The target is the bacterial copper chaperone CopZ: MTTKTFQMETLTCPSCVAKIEGMLKRTKGVEESEVLFNASKVKVTFDESVISAETIQENIEKLGFEVLGVK

The starting binder is an antibody Fv, numbered sequentially along each chain: VH: QVELVQSGAEVKKPGESLKISCKGSGYTFTKYFIGWVRQAPGKGLEWMGIIYLRNGGTRYSPSFQGQVTISADKSISTAYLQWSSLKASDTAMYYCARLFVAYKGFYLDYWGQGTLVTVSS VL: DIALTQPASVSGSPGQSITISCTGTSSDPRLLDYVSWYQQHPGKAPKLMIYEVSKRPSGVSNRFSGSKSGNTASLTISGLQAEDEADYYCSSEGRGPSLAVFGGGTKLTVL

Computed backbone of the complex, before any changes:
């Protein structure tokens, strides 16, 4: 299990939180996710043998949210 | 049943600090957002800001950014709205409300009774 | 950012249908896909009447209905009753720096 933090463009809406957390909850290999609303970051704990950080980023971006960086 | 109970009415002078409260019951407090809504006397409703109770993350409407602080104490299921220095223009009714958040948007499904704040010399 | 415009007042007689409009200042009609409507009687907290444009919460009369066309959402009250006399607000999620917005409110008078 590894934890990565995805820096987002500014998140302004509660429905954005629901979309991102809901998608990640349904994503195979993701153990836990949390949108840090005031910081516009998404913290994800995942099994890197099942899913990559790049795929997680792609899934977030498919919802229409730009990822500016990953740590 | 879901209930939001706000602290009682306040009469203050300009320059004084104030912290008002909103206590939720009948639901899992940390699963929801709480929003604060202002209504000046005889005026409409204004969004002030919201707090995501899972992690304390906040967002403020632009006209309230830097003017108030929204916070929570999860251990007692309570959200707060706080001023460091009140102005006469802060005289208003203040509501807290629970956000029901869906993929299509969010709505204020349960409201507190309101806290009247009067700021006068 | 978005602003929501409502008429200041509307009136109707008991038994009539009335409609309250909520028009967005943005040219993007998708900003109204999440409109909600609130009723407020004098001295009382607002109450959610319509969410997601047209859905009613449990306990809200089916005399209340919502719709949207282009850049305008509408609340329709059929079979108007005296207790419907109140202020009505639309609200939508904001876009950009705004969190959300309320319309200016509409005072409904039952004649």

All structures, and all judgments of whether binding rises, falls or holds, are computed rather than measured.

## Variant 1

Problem: In CDR-H2, H:Gly57 grazes target Phe37 and Asn38 (H: and L: mark the binder's heavy and light chains; target residues have no prefix). H:Arg59 rests on Phe37 and hydrogen-bonds to Ser40 and the Leu11 and Phe37 backbones. Does H:Gly57Pro/H:Arg59Thr improve binding?

Solution: No, predicted binding is far worse, with no reliable pose. Threonine probably cannot reach arginine's partners, and proline may distort the loop. The start remains the working design.

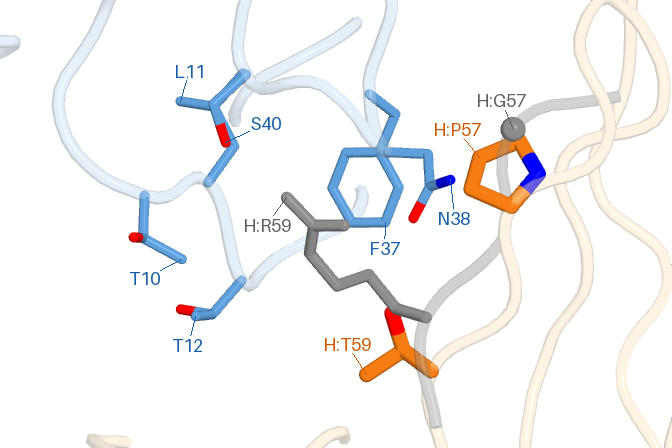
H:Gly57Pro/H:Arg59Thr, with old side chains gray, new ones orange, and target residues, including Leu11, Phe37 and Ser40, blue. Here and below, any dashes link polar atoms that lie close in one sampled model; the text follows the consensus of the predictions, so the two can differ.

## Variant 2

Problem: H:Tyr52 in CDR-H2 lies against Val17 and Glu21, hydrogen-bonding to the latter, while H:Gly57 skims Phe37 and Asn38. Is H:Tyr52Arg/H:Gly57His a stronger binder?

Solution: No, it is predicted to be weaker, and its placement is uncertain. Arginine could pair with Glu21, but lost ring packing or crowding by histidine may outweigh that.

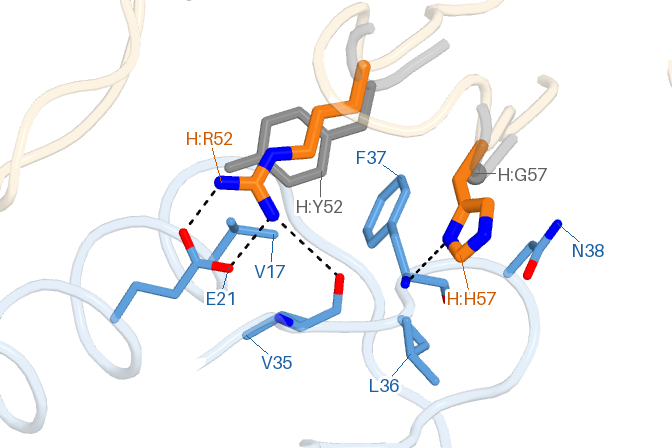
H:Tyr52Arg/H:Gly57His near Val17, Glu21, Phe37 and Asn38.

## Variant 3

Problem: H:Asn55 in CDR-H2 hydrogen-bonds to Glu34 and the Val35 backbone. How does H:Asn55Ile compare with the working design?

Solution: Its computed affinity falls short, without a dependable pose. Isoleucine's side chain cannot hydrogen-bond, which likely leaves polar groups on this target strand unpartnered.

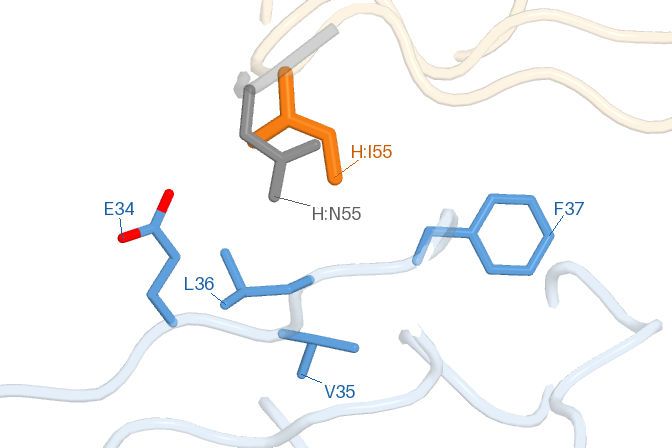
H:Asn55Ile beside Glu34 and Val35.

## Variant 4

Problem: H:Tyr52 contacts Val17 and Glu21, while H:Tyr103 in CDR-H3 leans on Ala18 and Lys19 and hydrogen-bonds to Arg26. Does H:Tyr52Leu/H:Tyr103Gly help binding?

Solution: No, modelled binding is worse, and the new contacts are unresolved. Removing both rings probably reduces packing along the target helix, though their shares cannot be separated.

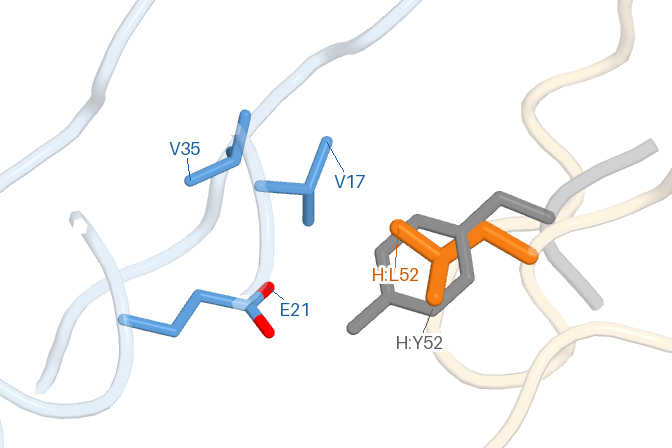
H:Tyr52Leu with Val17, Glu21 and Val35.

## Variant 5

Problem: H:Tyr52Asp replaces the ring that meets Val17 and hydrogen-bonds to Glu21. Is this variant stronger?

Solution: No, it is predicted to be much weaker, with no trustworthy pose. Aspartate likely gives up the packing while bringing negative charge near Glu21.

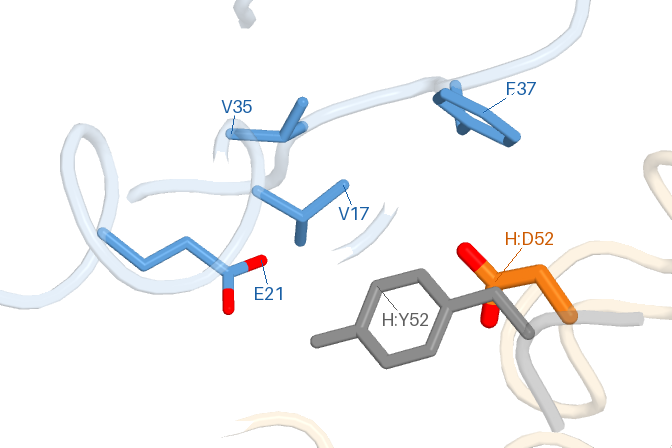
H:Tyr52Asp near Val17, Glu21 and Phe37.

## Variant 6

Problem: H:Arg59Glu reverses the charge of the residue bonded to Ser40 and the Leu11 and Phe37 backbones. How does its affinity compare?

Solution: It falls far below the working design in the prediction and cannot be placed reliably. Backbone carbonyls need hydrogen-bond donors, so glutamate's lack of one is a plausible cause.

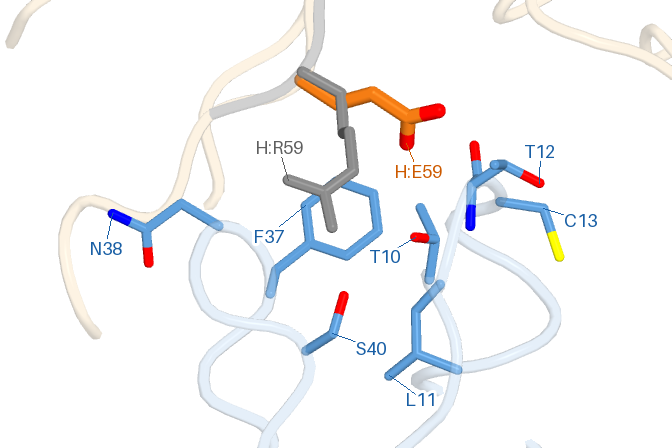
H:Arg59Glu laid onto the earlier design's pose, with Leu11, Phe37 and Ser40.

## Variant 7

Problem: H:Gly57Gln adds a polar side chain where glycine brushes Phe37 and Asn38. Does binding improve?

Solution: No, computed binding drops, and no clear pose emerges. There may be little room here, or the loop may need a backbone shape that glycine adopts most easily.

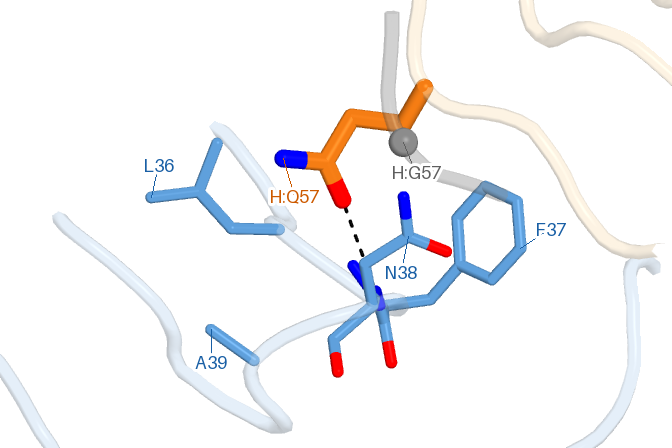
H:Gly57Gln beside Leu36, Phe37 and Asn38.

## Variant 8

Problem: H:Gly57Leu puts a hydrophobic side chain at the same light contact with Phe37 and Asn38. Is it a stronger binder?

Solution: No, it is modelled as far weaker, with uncertain geometry. Since polar and nonpolar replacements both lose, space or backbone shape seems to be the constraint.

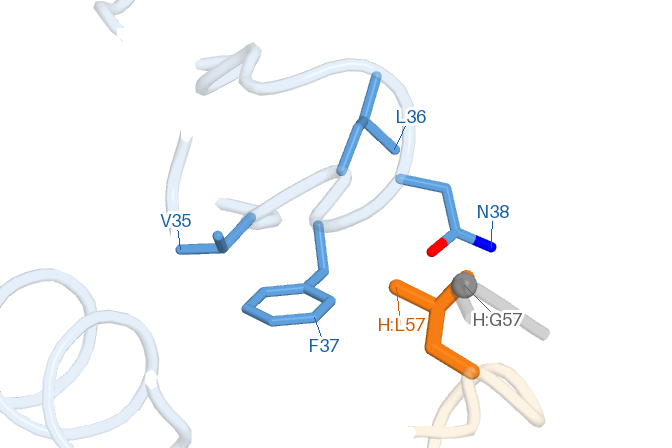
H:Gly57Leu near Val35, Phe37 and Asn38.

## Variant 9

Problem: H:Gly56 in CDR-H2 has no lasting target contact, while H:Tyr103 meets Ala18, Lys19 and Arg26. How does H:Gly56Leu/H:Tyr103Glu compare with the working design?

Solution: It outperforms it in predicted affinity, and both mutations carry forward. H:Glu103 rests against Lys19 and forms a salt bridge with Arg26, while H:Leu56 just reaches Asn38. Pro14 gains packing from L:Glu93 and loses it from H:Leu99. An acid plausibly suits this basic patch, but neither mutation is tested alone.

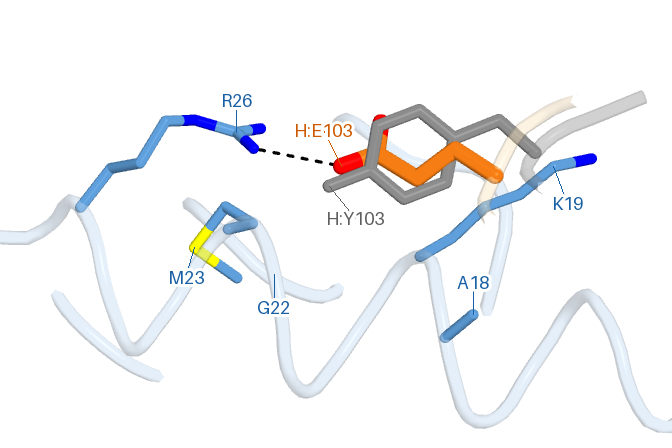
H:Tyr103Glu with Ala18, Lys19 and Arg26.

## Variant 10

Problem: L:Leu99 in CDR-L3 lightly touches Pro14. Does L:Leu99Phe make binding better?

Solution: Yes, predicted binding goes up, and the mutation joins the working design. Phenylalanine grazes both Thr12 and Pro14. It may fill space better, though such faint contacts explain little.

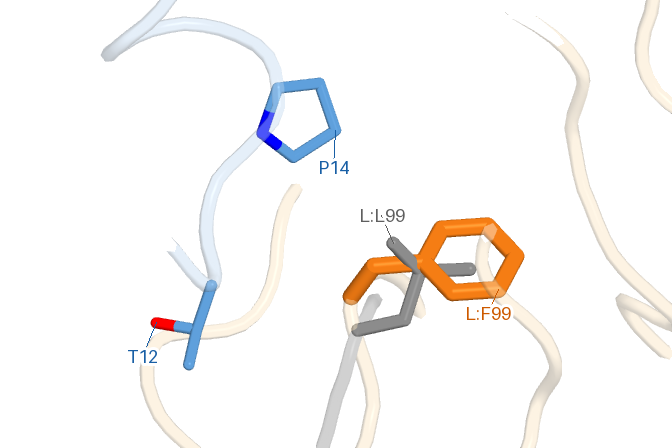
L:Leu99Phe beside Thr12 and Pro14.

## Variant 11

Problem: H:Arg54 in CDR-H2 forms salt bridges with Glu21 and Glu32, hydrogen-bonds to the Ser33 backbone and lies against Glu34. H:Arg59 holds Leu11 and Phe37. Is H:Arg54Leu/H:Arg59Gly stronger?

Solution: No, it is computed to be much weaker. Leucine only skims Glu21, and glycine Phe37. Also lost are H:Phe33 packing against Phe37 and the hydrogen bonds from H:Asn55 to Glu34 and the H:Thr58 backbone to Asn38. Either arginine, or both, may help seat the whole loop.

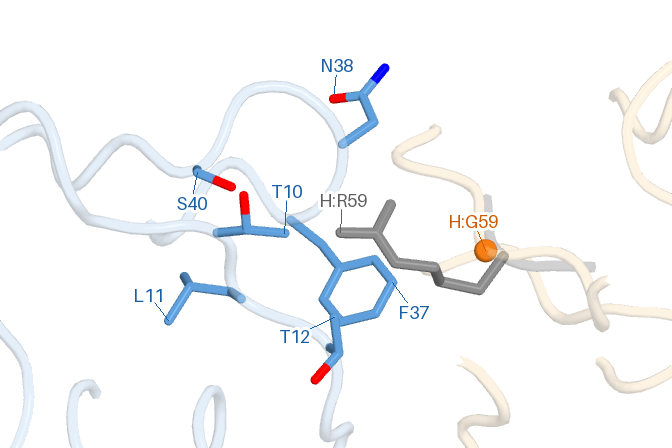
H:Arg59Gly with Leu11, Phe37 and Asn38.

## Variant 12

Problem: H:Val101 in CDR-H3 sits against Pro14. How does H:Val101Ile compare in affinity?

Solution: It is predicted to fall short of the working design. Isoleucine keeps Pro14 and adds packing against Ser15, so the contacts do not explain the loss. Perhaps the extra carbon crowds a snug site.

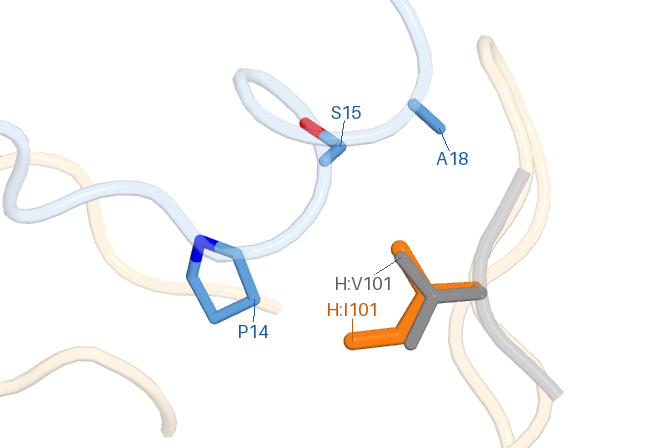
H:Val101Ile near Pro14, Ser15 and Ala18.

## Variant 13

Problem: H:Arg54Glu changes the residue that pairs with Glu21 and Glu32 and contacts Ser33 and Glu34. Does it improve binding?

Solution: No, modelled binding is far worse. Glutamate makes no stable target contact, H:Tyr52 stops packing against Glu21, and H:Asn55 loses its bond to Glu34. Repulsion from this acidic patch is the likely reason.

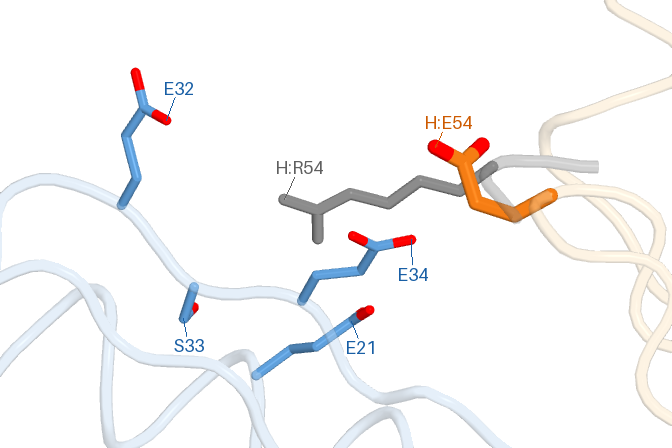
H:Arg54Glu with Glu21, Glu32, Ser33 and Glu34.

## Variant 14

Problem: H:Val101 rests on Pro14, and neighboring H:Ala102 brushes Ser15 and Ala18. Is H:Val101Ile/H:Ala102Trp a stronger binder?

Solution: No, it is expected to be weaker. Isoleucine again meets Pro14 and Ser15, while tryptophan, despite its size, makes only alanine's faint contacts. Isoleucine loses on its own and could account for this result.

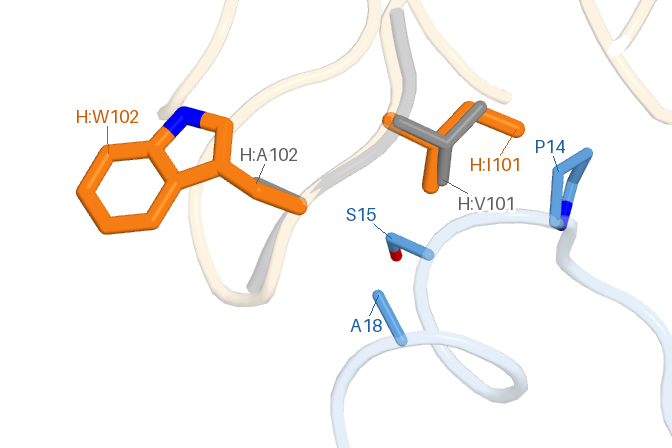
H:Val101Ile/H:Ala102Trp beside Pro14, Ser15 and Ala18.

## Variant 15

Problem: L:Phe99 grazes Thr12 and Pro14. How does L:Phe99Gln compare with the working design?

Solution: Its computed affinity is higher, and it becomes the working design. Glutamine packs against Pro14, as H:Leu99 does once more, and H:Tyr52 gains Phe37. Packing of H:Asn55 against Leu36 and of L:Glu93 against Pro14 is lost. With glutamine ahead of phenylalanine, and phenylalanine ahead of leucine, reach and fit seem to matter more than hydrophobicity.

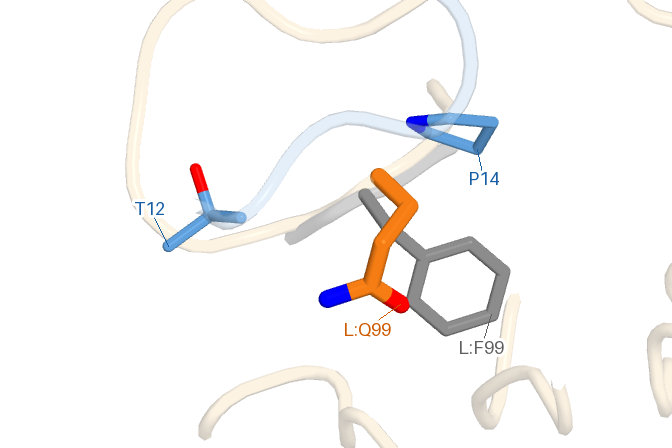
L:Phe99Gln with Thr12 and Pro14.

## Variant 16

Problem: H:Tyr52 now lies against Val17 and Phe37 and hydrogen-bonds to Glu21, while H:Val101 contacts Pro14. Does H:Tyr52Val/H:Val101Ala bind better?

Solution: No, predicted binding falls sharply. H:Val52 retains only Phe37, while H:Ala101 still meets Pro14. H:Phe33 loses Phe37 and H:Arg54 loses Ser33 and Glu34. New contacts from H:Asn55 to Glu34 and H:Arg59 to Asn38 apparently do not compensate. The missing tyrosine is a likely cause, though alanine may contribute.

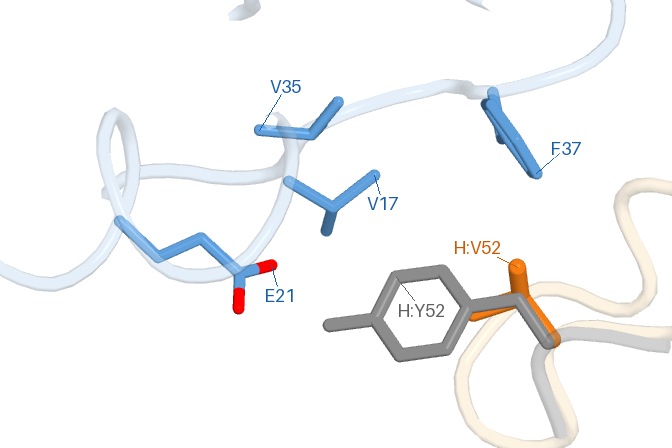
H:Tyr52Val near Val17, Glu21 and Phe37.

## Variant 17

Problem: H:Arg59 rests on Thr12 and Phe37 and bonds to Ser40 and the Leu11 and Phe37 backbones. L:Glu93 in CDR-L3 hydrogen-bonds to the side chain and backbone of Ser15. Is H:Arg59Ile/L:Glu93Asp stronger?

Solution: No, it is modelled as far weaker, with no credible pose. Isoleucine lacks arginine's donors, and aspartate may be too short to reach Ser15. Every other variant replacing H:Arg59 also loses heavily, so aspartate's role is unclear.

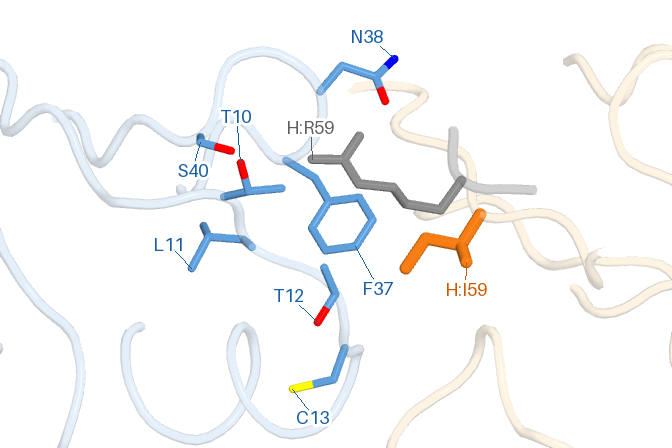
H:Arg59Ile with Leu11, Thr12, Phe37 and Ser40.

## Variant 18

Problem: H:Tyr52Asn substitutes a small neutral amide for the ring contacting Val17, Phe37 and Glu21. How does its affinity compare?

Solution: It is predicted to fall far short of the working design. Asparagine merely brushes Val17 and Val35. H:Phe33 loses Pro14, H:Thr58 loses Asn38 and H:Arg59 loses Thr12, although H:Asn55 gains Leu36 and L:Glu93 gains Cys13 and Pro14. Polarity alone apparently cannot replace tyrosine's reach and packing surface.

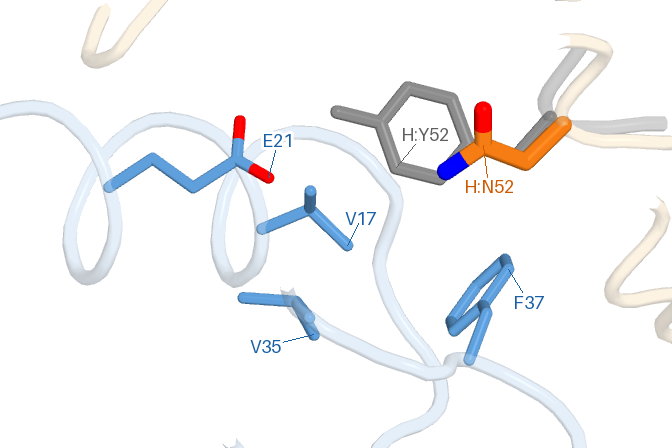
H:Tyr52Asn beside Val17, Glu21, Val35 and Phe37.

## What the predictions favor

The best design overall is variant 15, which differs from the start by H:Gly56Leu/H:Tyr103Glu/L:Leu99Gln. It is predicted to bind far better than the start, with moderate confidence in the modelled interface.

Its sequence is: VH: QVELVQSGAEVKKPGESLKISCKGSGYTFTKYFIGWVRQAPGKGLEWMGIIYLRNLGTRYSPSFQGQVTISADKSISTAYLQWSSLKASDTAMYYCARLFVAEKGFYLDYWGQGTLVTVSS VL: DIALTQPASVSGSPGQSITISCTGTSSDPRLLDYVSWYQQHPGKAPKLMIYEVSKRPSGVSNRFSGSKSGNTASLTISGLQAEDEADYYCSSEGRGPSQAVFGGGTKLTVL

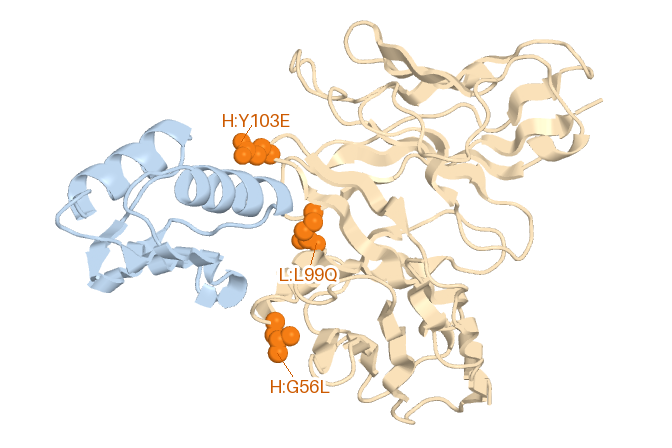
The final complex, with the target pale blue, the binder pale orange and side chains that differ from the start as orange spheres.

The predictions favor a CDR-H2 that keeps H:Tyr52 for ring packing and its bond to Glu21, H:Arg54 for positive charge at the acidic patch, H:Asn55 for hydrogen bonds to the strand, and H:Arg59 for donors that reach the Leu11 and Phe37 backbones. H:Gly57 is best left without a side chain.

Around Pro14, the models place a hydrophobic cluster of H:Phe33, H:Ile50, H:Leu99, H:Val101 and H:Phe106, of which only the valine is varied here. Slender, flexible L:Gln99 is preferred beside them, and L:Glu93 holds Ser15. Acidic H:Glu103 appears to suit Lys19 and Arg26, at least when accompanied by H:Leu56.

The predictions argue against acids near Glu21, shortening H:Tyr52 or H:Arg59, trading hydrogen-bonding side chains in CDR-H2 for hydrophobic ones, and adding bulk at H:Gly57 or H:Val101.